Target, the Rho-binding antiterminator of Serratia proteamaculans: MNRYQPINCDLHDFLEIACLYGYRLDVELVNGQRFQATALTIQTLANEGEFIYFDNQQVCRLDHLSAITPKERDALFGRIALTE

Starting nanobody, numbered sequentially along the chain: QVQLQESGGGLVQTGGSLRLSCKASGRTDSITFTAWSRQAPGKQREFVASIGKKSGSTYYSGSVKGRFTVSRDNAKETVYLQMNDLKPEDSAVYYCAAIELRSDPGYITPEEYWGRGTQVTVSS

Modelled complex:
Amino acid sequence: MNRYQPINCDLHDFLEIACLYGYRLDVELVNGQRFQATALTIQTLANEGEFIYFDNQQVCRLDHLSAITPKERDALFGRIALTE
Amino acid sequence: QVQLQESGGGLVQTGGSLRLSCKASGRTDSITFTAWSRQAPGKQREFVASIGKKSGSTYYSGSVKGRFTVSRDNAKETVYLQMNDLKPEDSAVYYCAAIELRSDPGYITPEEYWGRGTQVTVSS
């Protein structure tokens, strides 16, 4: 079980905005999985890390995200790569 | 309050280049990122490119990737959009926007600041 590695502050802010606006995201995970879902909220769990919750019942620790892409044409950002 | 002013638009032939500037003034220390969007007549505004305030990471729509470059000069509080290999479909009013996450007691609110836009026209 890998220890949570906090993500870059800019990247965290992009995720926060996605949740606040309710963006539908194309989500890419570091394990190669992909799905589309609406971002709902981010929660920090003590000693576990930070997690993003989606409307498809997916819950992802933030450092397991490889990229996110809002599907809305007028979204305020495009594809964000969370792994360098 | 943050105020944004775009400049650098104009008329250019297909294949040409333009550089847009977005100068920010006011209280800019809480800006999370800056984005370029564009709107052609009769069409919905669409995302073009963005740059994160802290990381400087850049992001592009598929239609401009490889042709446009966004960059930032923090000393001048200015974000640039270098547009190369311009095409007629790039013609639009280009807007810059700055996004702030405002922290109030009990909640966080996104705040958008928009410039007035600059016209880019690409002729055949």

The structures and binding effects described here are all computed, and none has been measured.

## Candidate 1

The replacements are Asp29→Ser, at a CDR1 position with no lasting target contact, and Tyr59→Met in CDR2, where the tyrosine rests on target Phe14, Arg79 and Ile80. Predicted binding is improved over the starting design, and both are kept.

Met59 retains those partners and adds target Phe77 and Gly78, while binder Lys54 gains a salt bridge to target Asp13. Ser29 stays out of contact, so the likelier cause is flexible methionine fitting this largely hydrophobic patch better than a rigid ring.

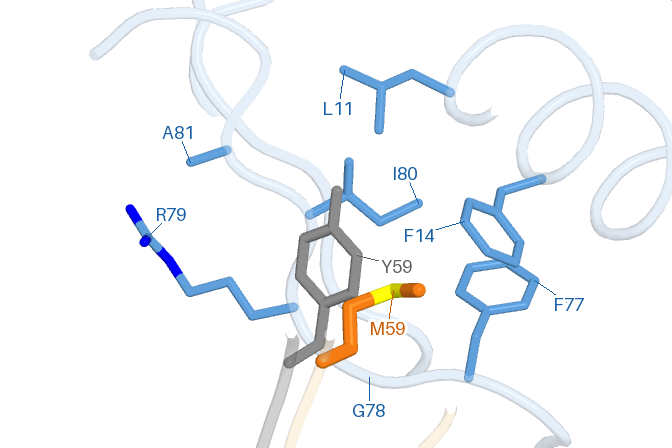
Tyr59→Met near target Phe14, Phe77, Gly78 and Ile80, with the old side chain gray, the new one orange and target residues blue. Dashes in these pictures mark polar contacts in a single prediction; the text follows the consensus of the predictions, so the two can differ.

## Candidate 2

In CDR3, Ile108→Leu changes a contact with target Leu20, and Glu112→Leu replaces a residue that hydrogen-bonds to target Tyr21 and lies against Leu76. Predicted affinity decreases sharply relative to the best design so far.

No reliable complex emerges. Leucine cannot make the glutamate's hydrogen bond, which is a plausible but unconfirmed cause.

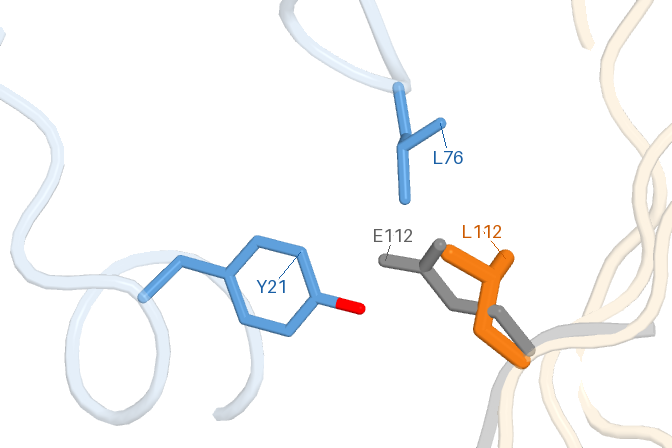
Glu112→Leu, overlaid on the earlier design's pose, beside target Tyr21 and Leu76.

## Candidate 3

Lys53→Arg and Ser55→Gly both lie in CDR2. The lysine grazes target Asp10, and the serine hydrogen-bonds to target Asn8 and Asp10. Predicted binding is essentially unchanged, and neither replacement is kept.

Both new residues only brush target Asp10, suggesting that the serine's hydrogen bonds add little, perhaps because water can substitute for them.

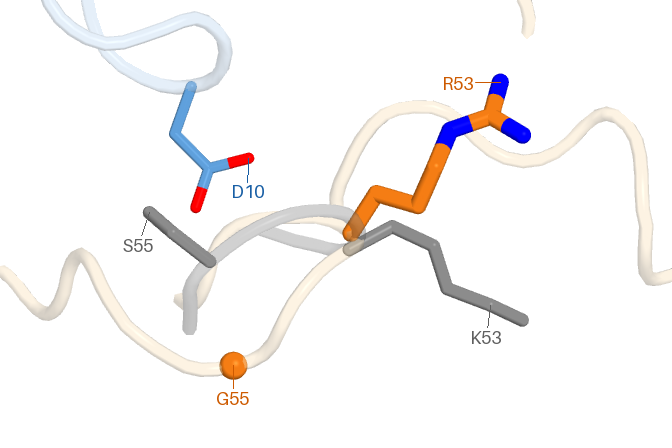
Ser55→Gly and Lys53→Arg near target Asp10, with the old binder overlaid on the new pose.

## Candidate 4

Ser57→Pro replaces a CDR2 residue whose backbone hydrogen-bonds to target Asp10. In CDR3, Ser103→Arg changes a position with no stable partner, and Ile108→Val trims a side chain touching target Leu20. Predicted affinity increases, and all three are carried forward.

Pro57 sits against target Asp10 and Leu11, Val108 still reaches Leu20, and Arg103 forms salt bridges with target Asp13 and Glu16. Charge pairing with this acidic helix probably helps, and proline may stiffen its loop, but the contributions cannot be separated.

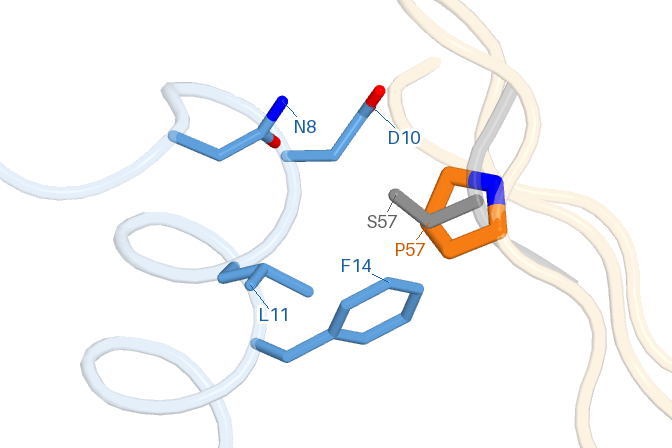
Ser57→Pro beside target Asn8, Asp10, Leu11 and Phe14.

## Candidate 5

Ser50→Ala alters a CDR2 contact with target Phe77, Arg103→Thr replaces the partner of target Asp13 and Glu16, and Glu112→Val replaces that of target Tyr21. The combination is predicted to be strongly deleterious.

Thr103 loses the salt bridges, while Ala50 and Val112 only skim the target. Giving up polar interactions at two sites likely accounts for much of the drop.

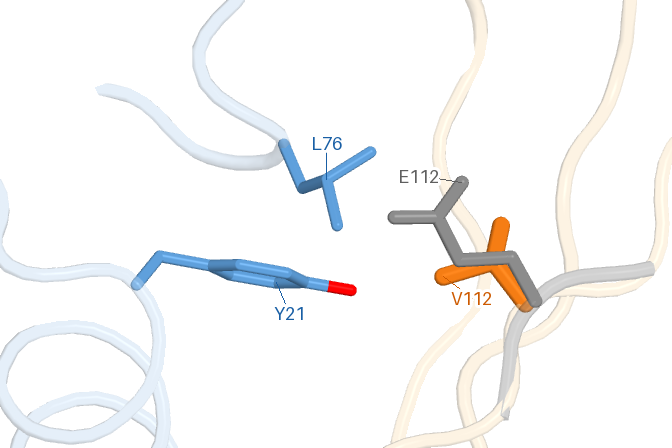
Glu112→Val beside target Tyr21 and Leu76.

## Candidate 6

Gly52→Ala adds a methyl group where CDR2 lightly touches target Asp10 and Phe14. Met59→Tyr restores the ring where methionine meets target Phe14, Phe77, Gly78 and Ile80. Predicted binding is greatly reduced.

Ala52 presses on target Asp10 and Phe14, neighbouring binder residues lose hydrogen bonds, and Tyr59 misses target Phe77 and Gly78. Loop crowding and poorer hydrophobic coverage may both contribute.

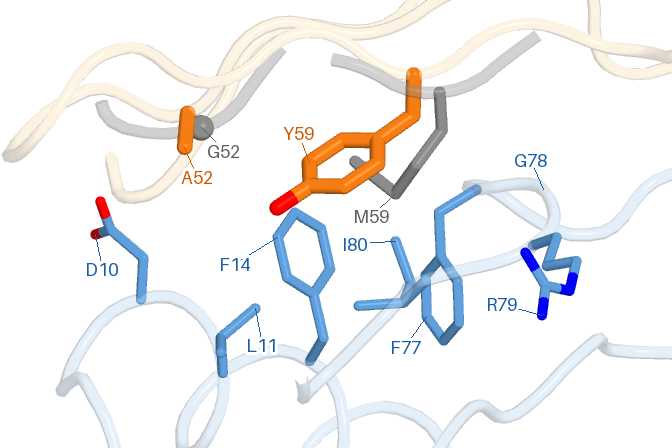
Met59→Tyr and Gly52→Ala near target Asp10, Phe14, Phe77 and Ile80.

## Candidate 7

Ser50→Asp changes the residue beside target Phe77, and Pro110→Asn replaces a CDR3 proline lying on target Leu20 and Tyr21. Predicted affinity decreases markedly.

Both positions keep their partners, and Asn110 even hydrogen-bonds to target Tyr21, although binder Val108 leaves Leu20. Stripping water from charged and polar groups against a hydrophobic surface may cost more than the new bond returns.

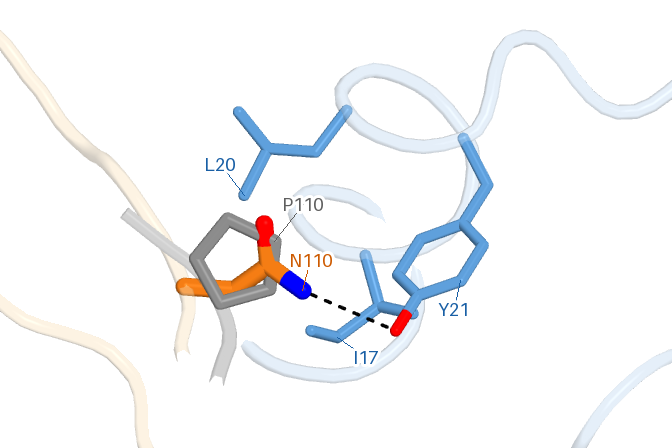
Pro110→Asn beside target Ile17, Leu20 and Tyr21.

## Candidate 8

In CDR1, Phe33→Ile replaces a ring nestled among target Phe14, Ile17, Leu76 and Phe77, and Ala35→Arg enlarges a residue touching Leu76. Ser50→Arg accompanies them beside target Phe77. The set is predicted to be highly deleterious.

The binder cannot be placed with confidence. Two long, charged side chains probably suit this hydrophobic centre poorly, though branched isoleucine may also misfit.

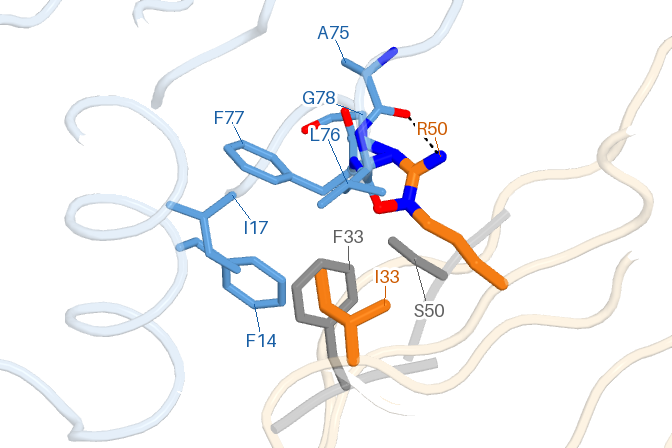
Phe33→Ile and Ser50→Arg with target Phe14, Ile17, Leu76 and Phe77.

## Candidate 9

Phe33→Gln changes the same central ring, Ser55→Gly removes the hydroxyl near target Asn8 and Asp10, and Leu101→Gln replaces a CDR3 contact with target Asp13 and Ile17. Predicted binding is severely reduced.

There is no dependable pose to inspect. Since Gly55 is tolerated in candidate 3, suspicion falls on making two hydrophobic positions polar.

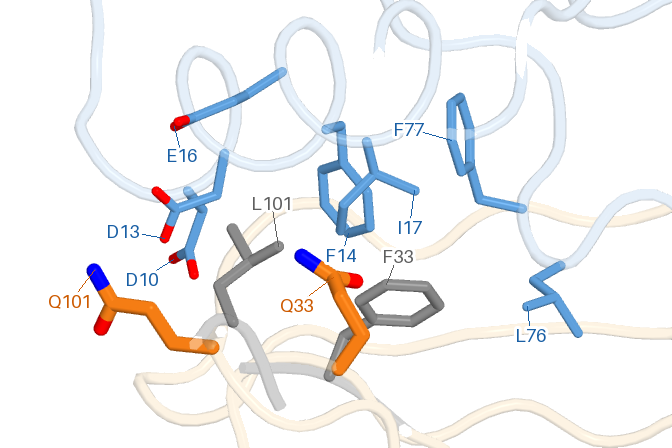
Phe33→Gln and Leu101→Gln, overlaid on the earlier design's pose, near target Asp13, Phe14, Ile17 and Phe77.

## Candidate 10

Gly52→Trp and Lys53→Arg replace neighbours that lightly touch target Asp10 and, for the glycine, Phe14. Predicted affinity decreases steeply.

Trp52 contacts both target residues and hydrogen-bonds to Asp10, but binder Lys54 loses its backbone bond there. With Arg53 tolerated in candidate 3, the bulky indole displacing the loop is the likelier cause.

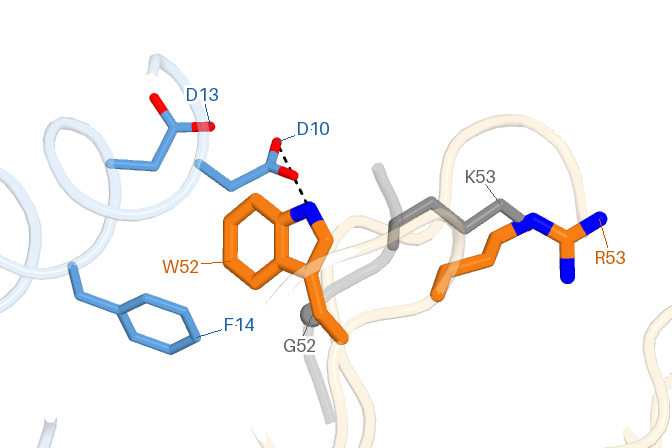
Gly52→Trp and Lys53→Arg near target Asp10, Asp13 and Phe14.

## Candidate 11

This candidate combines Ser50→Ile beside target Phe77, Pro57→Tyr over target Asp10 and Leu11, and Glu112→Lys at the hydrogen bond to target Tyr21. Predicted binding is much reduced.

Ile50 and Tyr57 gain hydrophobic contacts, and Lys112 forms a salt bridge with target Asp74. However, the Tyr21 bond disappears, as does the backbone pairing between binder framework Phe47 and target Arg73. The larger side chains may unseat the binder even as they add contacts.

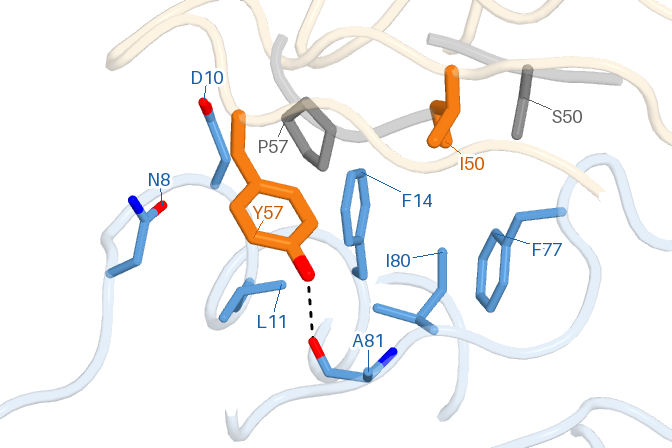
Pro57→Tyr and Ser50→Ile near target Asp10, Phe14, Phe77 and Ile80.

## Candidate 12

Phe33→Leu shrinks the central hydrophobic residue, while Ser55→His and Gly56→Tyr replace CDR2 residues that hydrogen-bond to target Asp10. Together they are predicted to be roughly neutral, so the best design so far stands.

Leu33 holds target Phe14, Leu76 and Phe77 but misses Ile17. His55 and Tyr56 make no lasting contact, yet binder Lys53 and Lys54 form salt bridges with target Asp10, which may compensate.

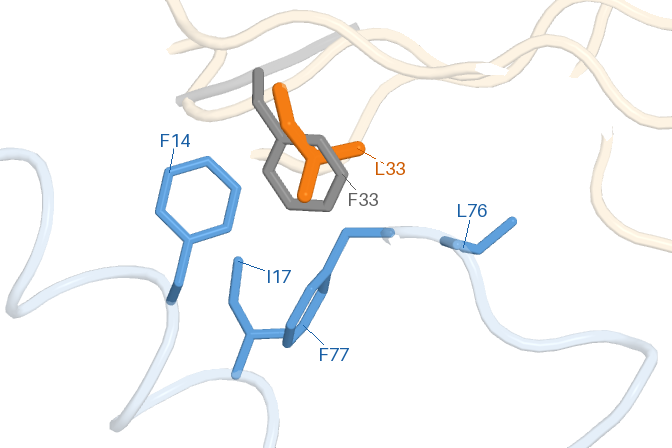
Phe33→Leu among target Phe14, Ile17, Leu76 and Phe77.

## Candidate 13

Gly52→Ala, close to target Asp10 and Phe14, is paired with Leu101→Phe, where leucine rests on target Asp13 and Ile17. Predicted affinity decreases.

Phe101 extends to target Glu16 and Leu20, but Ala52 presses against the helix and binder Lys54 loses its backbone bond to target Asp10. Crowding at position 52 could explain this, although the ring may share responsibility.

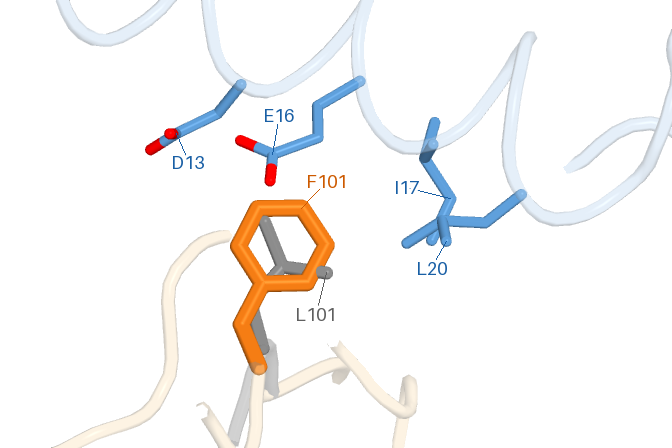
Leu101→Phe beside target Asp13, Glu16, Ile17 and Leu20.

## Candidate 14

Thr32→Asp and Ala35→Lys change CDR1 residues touching target Asp13 and Leu76, respectively. The pair is predicted to be strongly deleterious.

Lys35 bonds to target Asp74 and the Ala75 backbone, but Asp32 disengages and binder Phe33 loses target Ile17. Repulsion from target Asp13 and a shift to accommodate the lysine are both plausible.

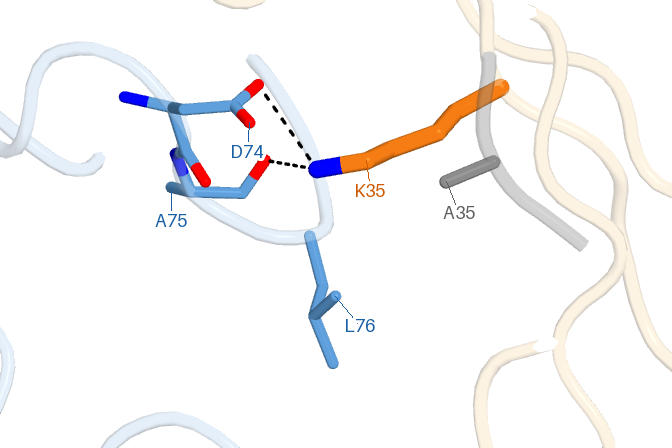
Ala35→Lys beside target Asp74, Ala75 and Leu76.

## Candidate 15

Lys54→Ser, Ser55→Leu and Pro57→Ser rework the loop around target Asp10, including the lysine that pairs with target Asp13. Predicted binding is about unchanged, and none is retained.

The salt bridge goes, but all three new residues make backbone hydrogen bonds to target Asp10, and Ser57 also bonds to Asn8. Reliance on the backbone may explain why this stretch accepts varied side chains.

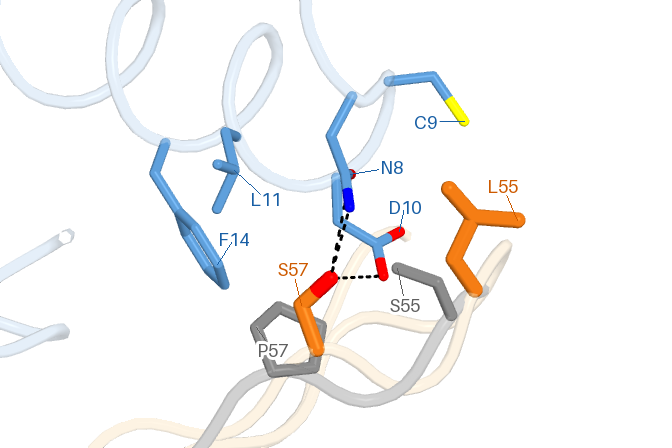
Pro57→Ser and Ser55→Leu near target Asn8, Cys9, Asp10 and Leu11.

## Candidate 16

Gly52→Asn adds a side chain next to target Asp10 and Phe14, and Arg103→Ile replaces the arginine bridging target Asp13 and Glu16. A large decrease in predicted affinity follows.

The bound arrangement is too uncertain to interpret. Crowding in CDR2 and lost charge pairing would both agree with earlier candidates.

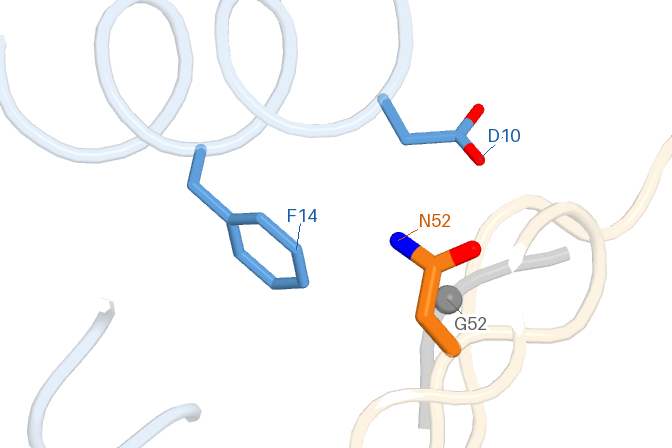
Gly52→Asn with target Asp10 and Phe14.

## Candidate 17

Here Gly52→Asn accompanies Met59→Asp, where methionine covers target Phe14, Phe77, Gly78 and Ile80. Predicted binding is greatly reduced.

Asp59 hydrogen-bonds to the backbone of target Arg79 but abandons the hydrophobic side chains. Asn52 meets target Phe14, while binder Lys54 loses its bonds to target Asp10 and Asp13. Both the uncovered patch and the disturbed loop probably matter.

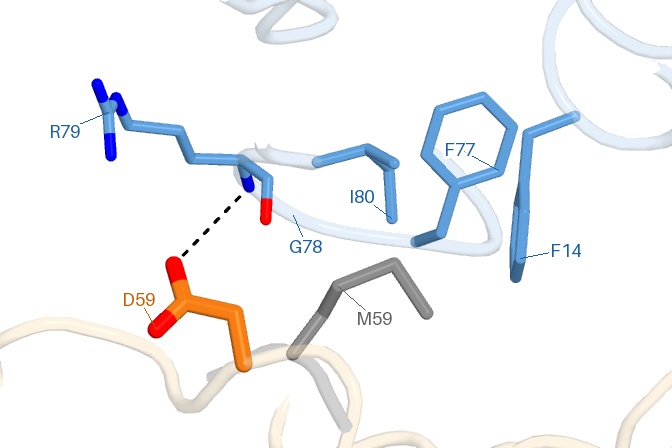
Met59→Asp near target Phe14, Phe77, Gly78, Arg79 and Ile80.

## Candidate 18

Ser55→Asp replaces a hydrogen-bond partner of target Asn8 and Asp10, and Glu112→Ile replaces that of target Tyr21. Predicted affinity decreases sharply.

Ile112 still touches target Tyr21 and Leu76 but lacks the hydrogen bond, suggesting that packing alone is insufficient here. Asp55 loses contact, perhaps repelled by target Asp10, and may add to the loss.

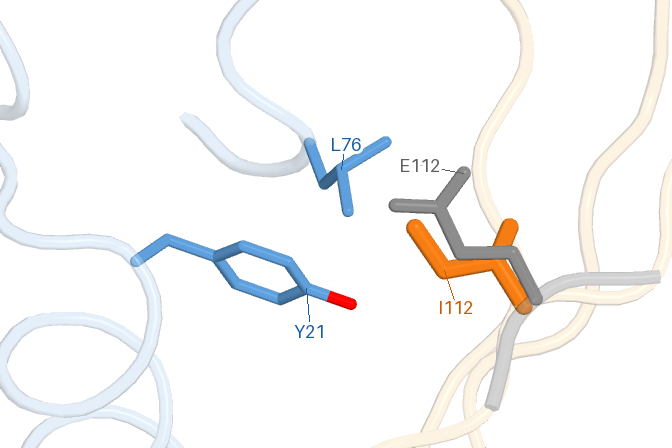
Glu112→Ile beside target Tyr21 and Leu76.

## Candidate 19

Thr32→Val swaps a hydroxyl for a methyl beside target Asp13, and Phe33→Leu replaces the ring among target Phe14, Ile17, Leu76 and Phe77. The pair is predicted to be beneficial and is kept.

Both positions retain their partners, while binder Pro57 reaches target Phe14 and binder Ile99 meets target Ile17. The surfaces may settle closer together, but Leu33 also appears in neutral candidate 12, so neither replacement can take sole credit.

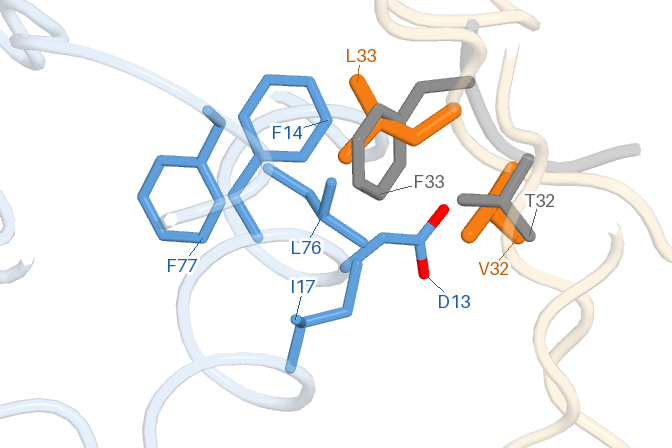
Phe33→Leu and Thr32→Val near target Asp13, Phe14, Ile17, Leu76 and Phe77.

## What the target asks of a binder

Candidate 19 is the best design overall: QVQLQESGGGLVQTGGSLRLSCKASGRTSSIVLTAWSRQAPGKQREFVASIGKKSGPTMYSGSVKGRFTVSRDNAKETVYLQMNDLKPEDSAVYYCAAIELRRDPGYVTPEEYWGRGTQVTVSS

It carries Asp29→Ser, Thr32→Val, Phe33→Leu, Ser57→Pro, Tyr59→Met, Ser103→Arg and Ile108→Val. Predicted binding is greatly improved over the start, and the interface is modelled with confidence.

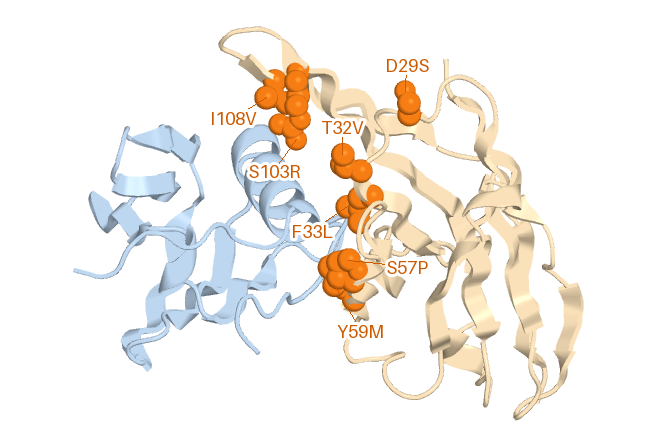
The final complex, with the target pale blue, the binder pale orange and side chains that differ from the start as orange spheres.

The predictions favor a hydrophobic centre, with binder Leu33, Ala35, Met59 and Ile99 covering the patch formed by target Phe14, Ile17, Leu76, Phe77 and Ile80. Nonpolar binder residues Val32, Pro57, Leu101, Val108 and Pro110 follow the target helix. From the framework, Phe47 and Trp114 rest on target Leu76, while Glu46 and the Phe47 backbone hold target Arg73.

Around this centre, they favor arginine at binder position 103 facing target Asp13 and Glu16, glutamate at 112 bonding to target Tyr21, and a CDR2 backbone gripping target Asp10. Binder positions 53 to 57 tolerate several side chains, whereas the best candidates all keep Ser50 and Gly52.

The predictions disfavor any side chain at binder position 52, charges at 35, 50 or 59, polar replacements at 33, 101 or 110, acidic residues at 32 or 55, and loss of Arg103 or Glu112. Because every candidate combines replacements, these preferences are inferences, firmest where the pattern recurs, as at positions 52 and 112.